User: What surface does this antibody Fv cover on its target, an Immunity protein 35 domain-containing protein from Betaproteobacteria?

Target: MTLDLSAAKRLALEYLAEQQAQPGGVPCAIVDSRVVEDNEGWYFAYQSVEFLTTGDINASLVGNWPVFVSRDGLRVGPRRPDKLR

Starting design: VH: DVQLQESGPSLVKPSQTLSLTCSVTGDSVSSNSWSWIRKFPGNRLEYMGYVDKGGNAHYNPSLKSRISITRDTSKNQYYLDLNSVTTEDTATYYCANNSGVYWGQGTLVTVSA VL: DIVLTQSPATLSVTPGNSVSLSCRASQSVEKLLHWYQQKSHESPRLLIKAASNLVSGIPSRFSGSGSGTDFTLSINSVETEDFGMYFCQQLLESPFTFGGGTKLEIK

The predicted pose of the binder on its target:
């Protein structure tokens, strides 16, 4: 019923894979060092794979909110961490 | 090959606006992200900000009330304006592409009464 | 802001010997750390991008390693042309801050 971090991350990755498959999507990865947790769940910051591997700011995503995953896994999608940023 | 060249005044009085131009050849200013960096006496580098491919500027928070970075795609140039300068703004100013591969030669700007 | 701390501040070396320069970040920057060389009266020159990727045209005696918060630039068999300042820069999040530099000088 309640997810652990590994299970929550798997749901966030499935969500990102669905978005990546859309026209204009790019490969993305979670920035593990920027994952935030609160009482409601986890916030998975992510970036393009190209930016994370090359540092080319032109490949950097901007304005993309983390993928939120609720502790029960029933809510998955973009969400800004309140007060945590 | 890509070349960047800073131009502007070498002397600016306190309280005035420091205005610099970076002229870009070998690449379109609209095809890349472009930065301003300065080096203070004593070899300390400060990242000032950049303008992205969409023309949006992003600034170091320490400068945000005083800095403006803009571009002109028809002239293939981008610009730095730094308002209300003090002697602490004396530095060598560099323009550079976002990857750090191409840098201008740098221009020393002295802020002095 | 992410603070990058470079050590040592000055490193004296006899040409032919090998050295390592340290850059430590106040929080993880993943692998998004660049290394630059700057000689007197010159612009910075990019040596290593994204922690370990040698830039085209840079001699193979330069290498980079590390991830997260601890990064190393290594110079195998230092040559006289290598003396000057070395800076690290993080590119994970703006402002893309620089370290305070390491001066490499002849012993």
């Amino acid at each position: 019923m309640t997810l652990d971090l590994s299970a929550a991350k798997r749901l966030a990755l499935e969500y990102l894979a669905e978005q990546q498959a859309q026209p204009g999507g790019v490969p993305c990865a979670i920035v593990d060092s920027r994952v935030v947790e609160d009482n409601e769940g986890w916030y998975f910051a992510y970036q393009s794979v190209e930016f994370l591997t090359t540092g080319d700011i032109n490949a950097s995503l901007v304005g993309n909110w983390p993928v939120f995953v609720s502790r029960d896994g029933l809510r998955v999608g973009p969400r800004r961490p309140d007060k945590l940023r | 090959d890509v070349q960047l060249q800073e131009s502007g005044p070498s002397l600016v009085k306190p309280s005035q606006t420091l205005s610099l131009t970076c002229s870009v050849t070998g690449d379109s200013v609209s095809s890349n992200s472009w930065s301003w960096i300065r080096k203070f006496p004593g070899n300390r580098l400060e990242y000032m900000g950049y303008v992205d491919k969409g023309g949006n500027a992003h600034y170091n928070p320490s400068l945000k009330s005083r800095i403006s970075i803009t571009r002109d795609t028809s002239k293939n140039q981008y610009y730095l304006d730094l308002n209300s300068v003090t002697t602490e703004d004396t530095a060598t100013y560099y323009c550079a592409n976002n990857s750090g591969v191409y840098w201008g030669q740098g221009t020393l700007v002295t802020v002095s009464a | 802001d992410i603070v990058l701390t470079q050590s040592p501040a000055t490193l004296s070396v006899t040409p032919g010997n090998s050295v390592s320069l340290s850059c430590r970040a106040s929080q993880s920057v993943e692998k998004l750390l660049h290394w630059y060389q700057q000689k007197s009266h010159e612009s910075p020159r990019l040596l290593i991008k994204a922690a370990s990727n040698l830039v085209s045209g840079i001699p193979s005696r330069f290498s980079g390693s590390g991830s997260g918060t601890d990064f190393t630039l290594s110079i195998n068999s230092v040559e006289t042309e290598d003396f000057g300042m070395y800076f690290c820069q993080q590119l994970l999040e703006s402002p893309f801050t620089f370290g305070g530099g390491t001066k490499l000088e002849i012993k």

Expert: It covers a loop around V31 to R34 and a stretch of helix and loop around F51 to N58. Target residues have no prefix, while H: and L: mark the binder's heavy and light chains, each numbered sequentially. Every structure and binding change here comes from a computed prediction, with nothing measured.

User: Is L:L92H+L:F96L neutral as far as binding goes?

Expert: L:L92 grazes R34, F51 and L52, and L:F96 rests against I57. The pair is predicted to be highly detrimental, so the start remains the working design. The mutant has no reliable pose. Reduced hydrophobic packing may be responsible, though neither replacement can be singled out.

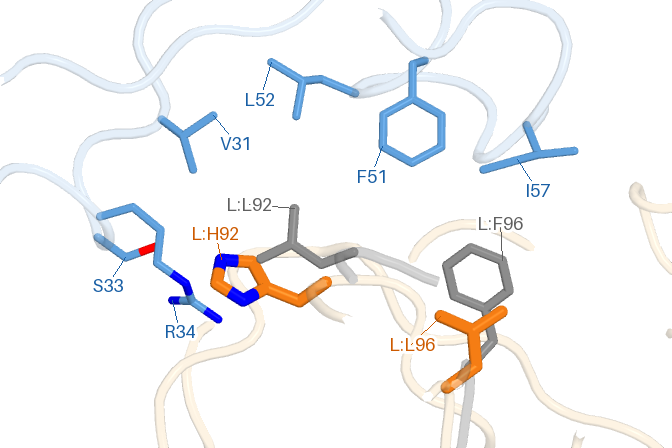
L:L92H+L:F96L is overlaid on the earlier pose near R34, F51, L52 and I57, with old side chains gray, new ones orange and target residues blue. Each close-up shows one of several predicted models, with close polar atoms joined by dashes; the text follows the consensus of the predictions, so the two can differ.

User: What happens to binding with L:L91E+L:E93R?

Expert: L:L91 lightly touches F51 and G55, and L:E93 forms a salt bridge with R34. Predicted binding deteriorates sharply, with no dependable pose. Arginine could repel R34, and the new glutamate could be costly to bury.

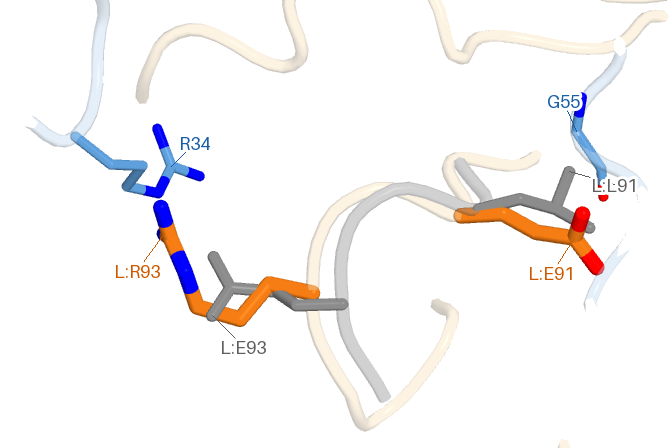
L:L91E+L:E93R is overlaid on the earlier pose near R34 and G55.

User: Would L:A50Q outcompete the working design for the target?

Expert: L:A50, in CDR-L2, sits against T54. The mutant is expected to lose by a wide margin. Its placement is uncertain, but glutamine may be too large or polar for this spot.

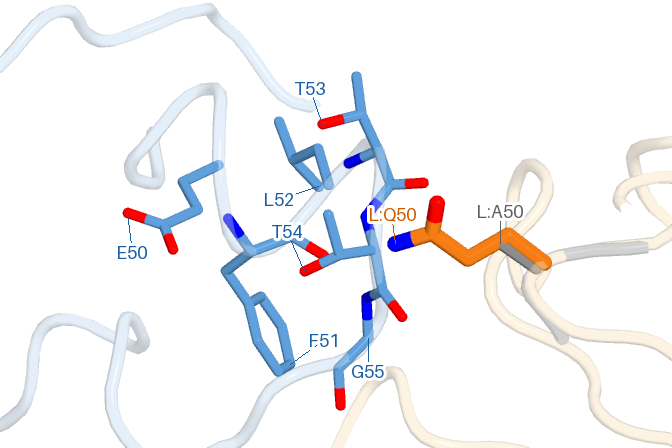
L:A50Q is overlaid on the earlier pose beside target residues E50 to G55.

User: Does H:S33R+H:K53R weaken or strengthen the association?

Expert: H:S33 in CDR-H1 hydrogen-bonds to N58, and H:K53 in CDR-H2 leans on the same residue. The pair strengthens the predicted association and becomes the working design.

H:R33 hydrogen-bonds to the I57 and S60 backbones and the S60 side chain, while H:R53 bonds to the backbone and side chain of N58. Both pack against N58. Elsewhere, L:H34 gains packing with G55 and L:L91 with I57, while H:Y50 eases off I57 and L:A50 off T54. Long hydrogen-bond donors plausibly suit the backbone carbonyls here.

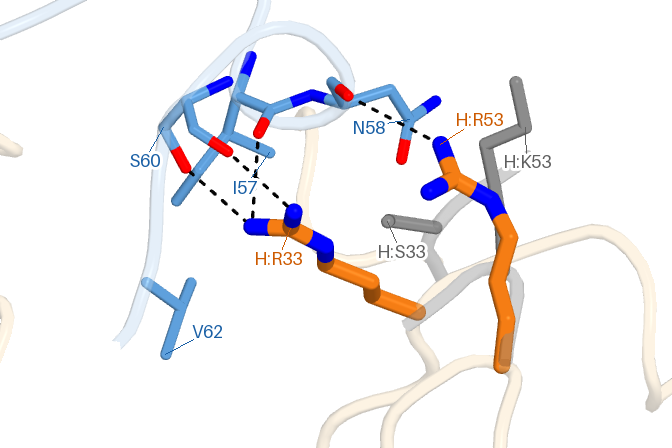
H:S33R+H:K53R appears with I57, N58, S60 and V62.

User: Is L:A50S a neutral change?

Expert: L:A50 now only brushes T53, T54 and G55. Serine is predicted to be very detrimental, and no trustworthy pose emerges. Burying a hydroxyl may be unfavorable, although such light contacts hardly explain so large a loss.

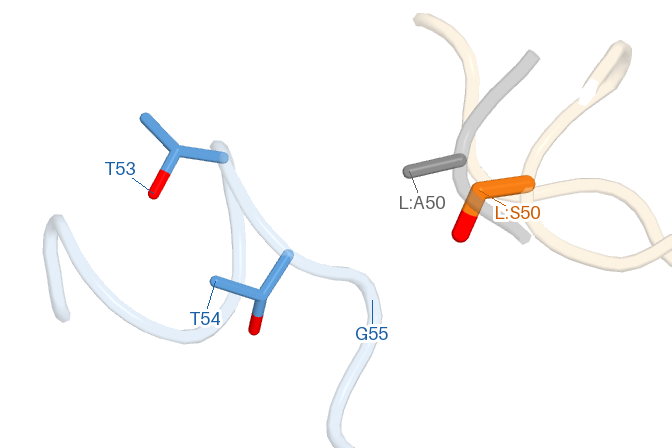
L:A50S is shown beside T53, T54 and G55.

User: What happens when the binder carries L:A50M?

Expert: This replaces the same alanine at the edge of T53 to G55. Computed binding again falls steeply, without a settled pose. Methionine is nonpolar, so its bulk is the likelier problem.

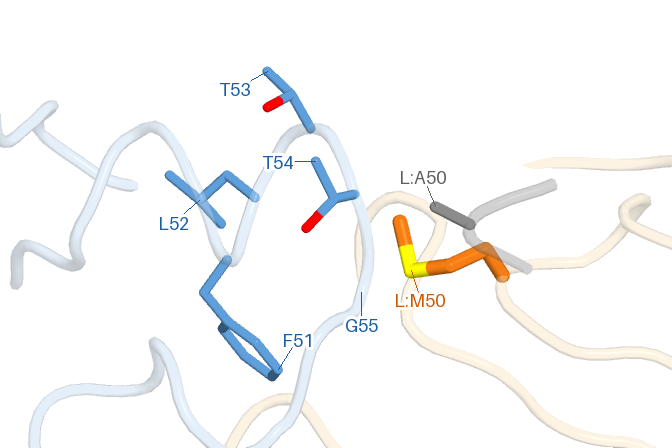
L:A50M is shown beside target residues F51 to G55.

User: Would H:H58Y+H:N98S outcompete the working design?

Expert: H:H58 in CDR-H2 skims V62, and H:N98 in CDR-H3 packs against I57. The prediction is that the mutant would win, and both replacements carry forward. Tyrosine packs against V62, serine only grazes I57, and H:R53 loses its packing with N58. Better coverage of V62 or less crowding near I57 could account for the gain.

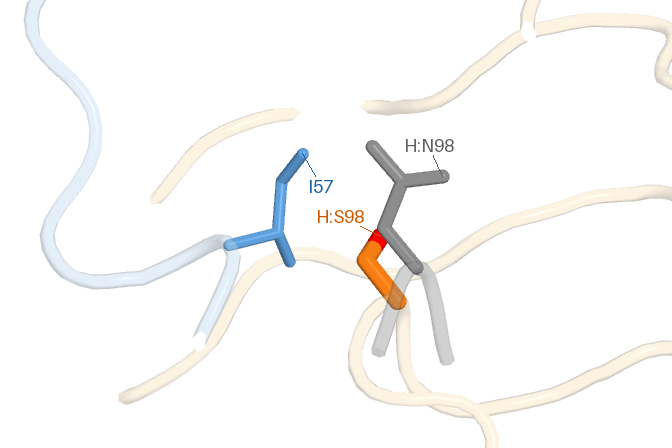
H:N98S appears next to I57.

User: Does H:Y58K weaken or strengthen the association?

Expert: That tyrosine lies against V62. Lysine strengthens the modelled association and joins the working design. It has no stable target contact itself, so the benefit may be indirect. H:Y50 and the framework residue H:Y47 now pack against I57, and N58 gains a hydrogen bond with the H:S31 backbone while losing one with H:N32.

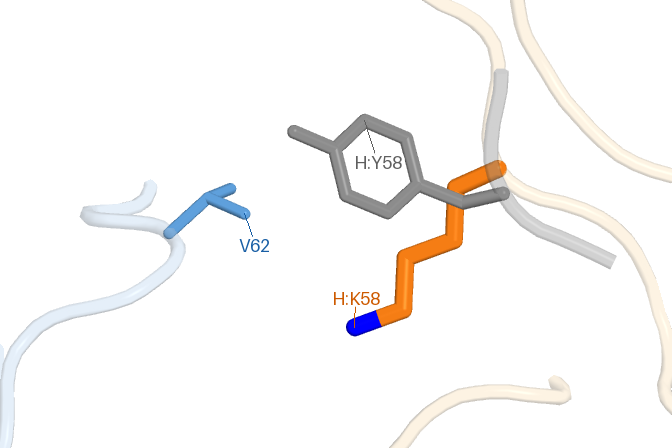
H:Y58K is drawn with V62.

User: Is H:N32K neutral for binding?

Expert: H:N32 in CDR-H1 now makes only glancing contact with N58. The replacement is predicted to be detrimental. Lysine packs against N58, but the H:S31 bond disappears, as does the packing of H:R33 with N58 and H:Y47 with I57. The longer side chain seems to unsettle its neighbors.

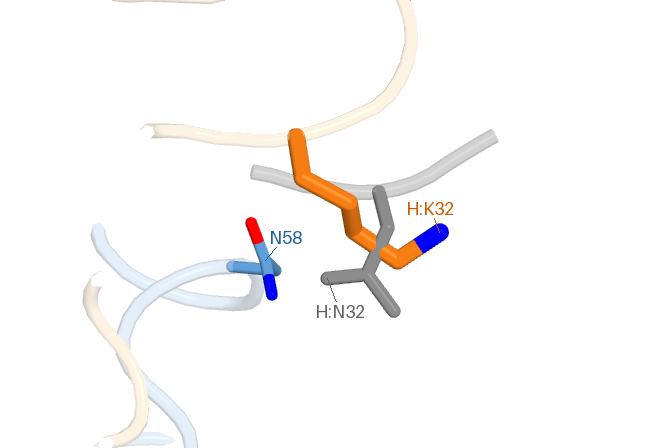
H:N32K appears beside N58.

User: How does binding respond to L:E30Y?

Expert: L:E30 in CDR-L1 rests on V31 and hydrogen-bonds to the backbone and side chain of S33. Binding is expected to deteriorate greatly, and the mutant cannot be placed reliably. A bulky ring probably cannot reproduce the carboxylate's hydrogen bonds.

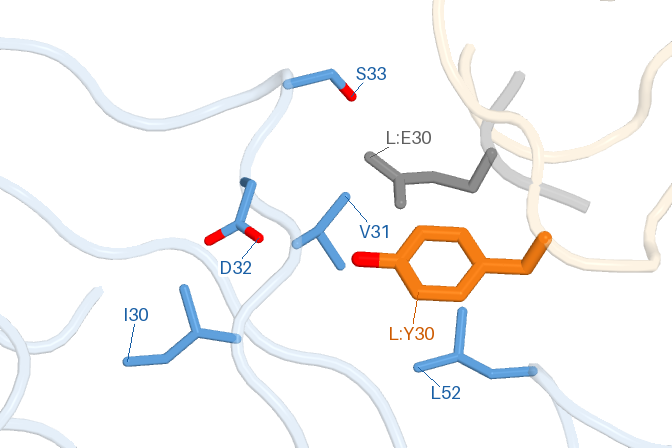
L:E30Y is shown with V31, D32, S33 and L52.

User: Would H:S98K+L:H34S beat the working design to the target?

Expert: H:S98 now hydrogen-bonds to D56, pairs backbone to backbone with I57, and packs against I57 and N58. L:H34 lies against G55. The mutant is predicted to lose heavily and has no convincing pose. Lysine may overfill a tight site, and serine may leave a gap over G55.

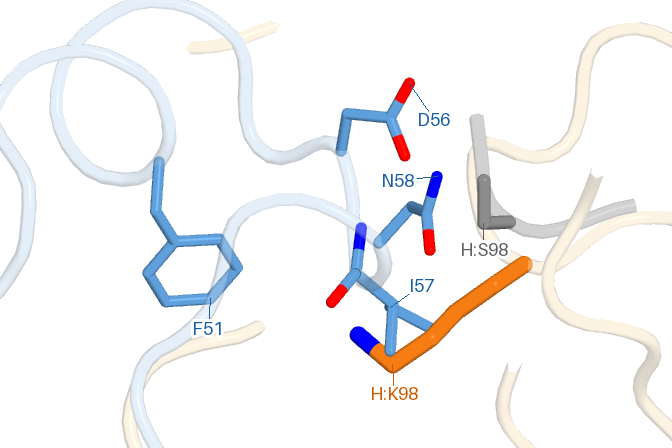
H:S98K is overlaid on the earlier pose near F51, D56, I57 and N58.

User: Does H:S99T+L:A50G make the association weaker or stronger?

Expert: H:S99 in CDR-H3 just reaches D56, and L:A50 is back against T54. The computed association is weaker. Threonine packs against D56, but glycine has no lasting target contact, and the H:S31 bond to N58 is lost. Removing alanine's methyl group is a plausible cause, though threonine may contribute.

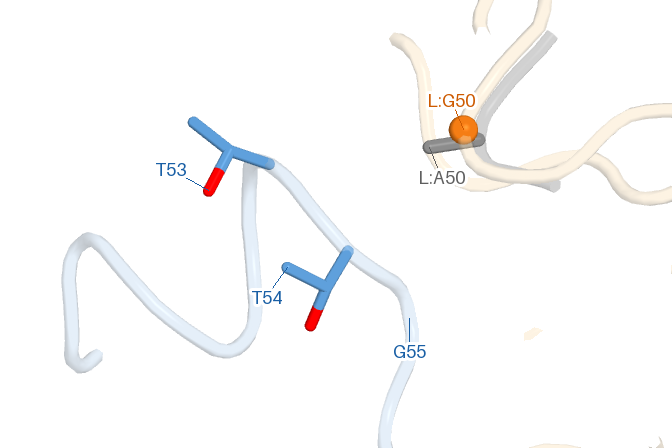
L:A50G is drawn with T53, T54 and G55.

User: Is the reversion H:R33S neutral?

Expert: H:R33 bonds to the I57 and S60 backbones, packs against I57 and N58, and bonds to N58 through its own backbone. Reverting is predicted to be detrimental. Serine manages only a hydrogen bond to N58. H:N32 and H:R53 gain contacts with N58, but H:S31, H:Y47 and H:S98 lose theirs with N58, I57 and D56, respectively. This isolates a contribution from H:R33, probably owed to its reach.

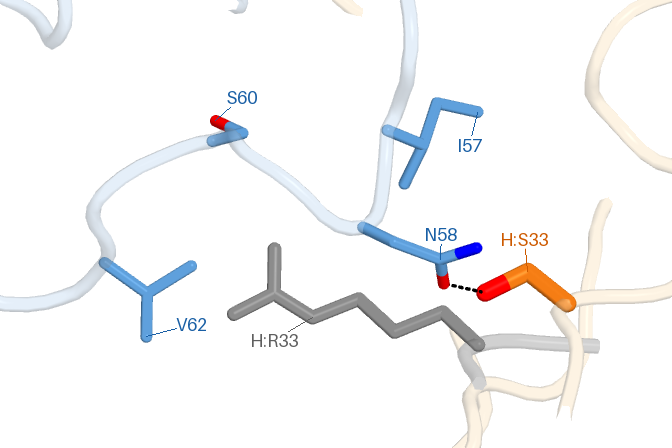
H:R33S appears with I57, N58, S60 and V62.

User: What happens to binding with H:G100S?

Expert: H:G100 in CDR-H3 has no consistent contact with the target. Predicted binding improves, so serine enters the working design. It makes no steady contact either, and the H:S31 bond to N58 drops out. The contacts do not explain the gain, though replacing a flexible glycine might stabilize the loop.

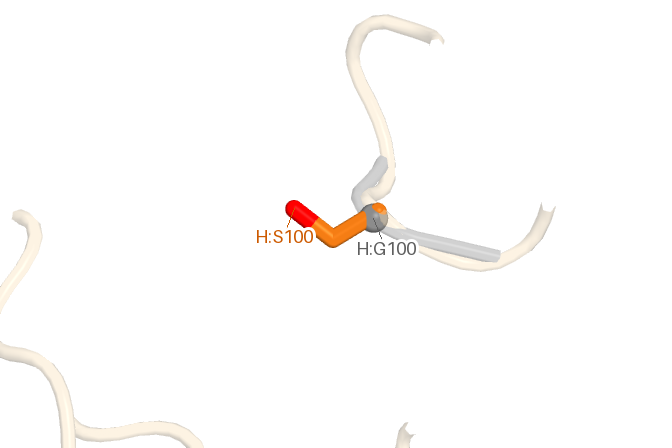
H:G100S is shown with no target residue close enough to draw.

User: Would H:S31R outcompete the working design?

Expert: H:S31 in CDR-H1 now merely brushes N58. The two designs look evenly matched in the prediction, so serine stays. Arginine touches N58 just as lightly, which suggests a peripheral position.

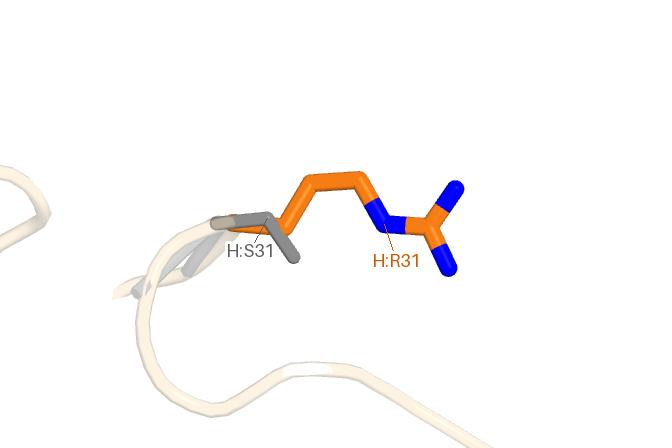
H:S31R is shown with no target residue within drawing range.

User: Does H:K58Y+L:S52T weaken or strengthen the association?

Expert: H:K58 grazes V62, and L:S52 in CDR-L2 has no regular target contact. The pair is predicted to do neither and is not kept. Tyrosine packs against V62 again, threonine stays unengaged, and H:N32 loses packing with N58. Lysine's earlier advantage may therefore depend on the surrounding sequence.

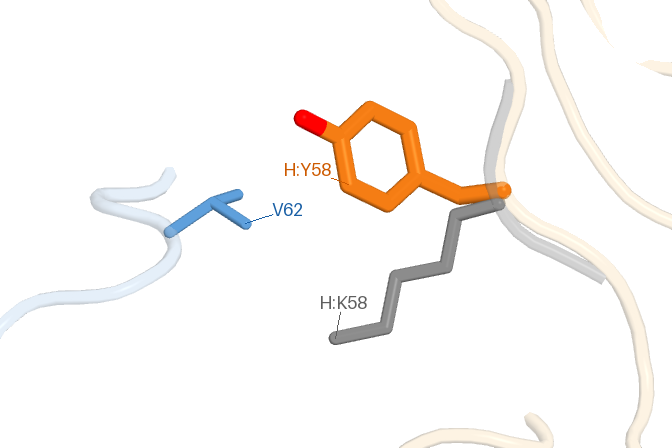
H:K58Y is drawn with V62.

User: Is L:E93F a neutral replacement?

Expert: L:E93 in CDR-L3 holds the salt bridge to R34. Phenylalanine is predicted to be severely detrimental. Its ring lies against R34, but the bridge is gone, along with the hydrogen bonds from L:Q27 and the L:S28 backbone to R34. Glutamate likely positions R34 for those partners, which also fits the loss with the pair containing L:E93R.

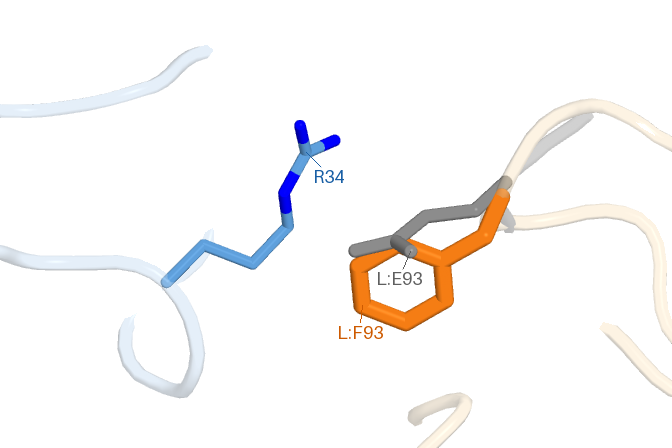
L:E93F appears beside R34.

User: What does H:R33K do to binding?

Expert: H:R33 bonds to the I57 and S60 backbones and to N58, while resting against I57 and N58. Binding is expected to stay level, so arginine remains. Lysine keeps those contacts and adds a bond to the S60 side chain, though H:Y47 and L:L91 lose packing with I57. Either long, positive donor seems to serve.

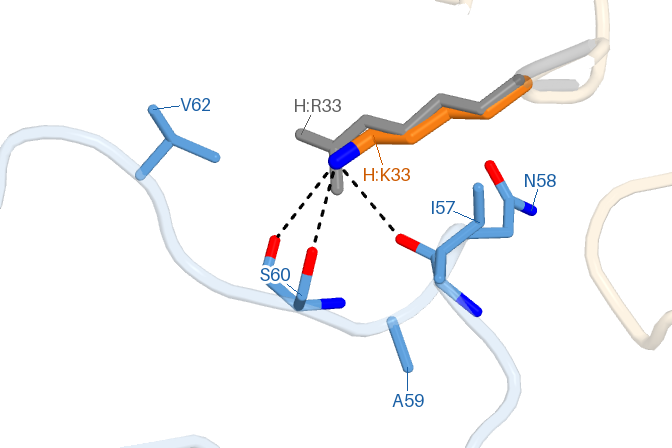
H:R33K is shown with target residues I57 to S60 and V62.

User: Which design is best overall, and what does this target want from a binder?

Expert: The best carries H:S33R+H:K53R+H:H58K+H:N98S+H:G100S with the light chain unchanged. It is predicted to bind far better than the start, with a confidently modelled interface.

Final design: VH: DVQLQESGPSLVKPSQTLSLTCSVTGDSVSSNRWSWIRKFPGNRLEYMGYVDRGGNAKYNPSLKSRISITRDTSKNQYYLDLNSVTTEDTATYYCANSSSVYWGQGTLVTVSA VL: DIVLTQSPATLSVTPGNSVSLSCRASQSVEKLLHWYQQKSHESPRLLIKAASNLVSGIPSRFSGSGSGTDFTLSINSVETEDFGMYFCQQLLESPFTFGGGTKLEIK

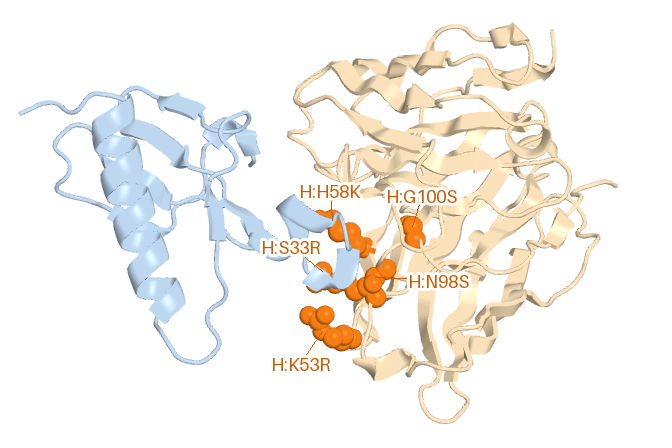
The whole final complex shows the target in pale blue, the binder in pale orange and the side chains that differ from the start as orange spheres.

Along the V31 to R34 loop, the predictions favor acidic partners: L:E30 for hydrogen bonds with S33, and L:E93 for the salt bridge with R34, supported by L:Q27 and L:S28. From F51 to G55, they favor keeping the close packing of L:L32, L:H34 and a small, nonpolar L:A50.

Around I57, the favored design offers hydrophobic surfaces from H:Y47, H:Y50, L:L91 and L:F96. Arginine or lysine at H:33 reaches the I57 and S60 backbones. H:R53 bonds to N58 and the compact H:S98 to D56 and I57, although neither replacement is assessed alone. H:K58 and H:S100 appear to help indirectly.

The predictions argue against aromatic replacements for either glutamate, larger or polar residues at L:50, serine at H:33 and lysine at H:32. Lysine at H:98, glycine at L:50 and the replacements tried at H:99, L:34, L:91, L:92 and L:96 also warrant caution, but that evidence comes only from paired changes.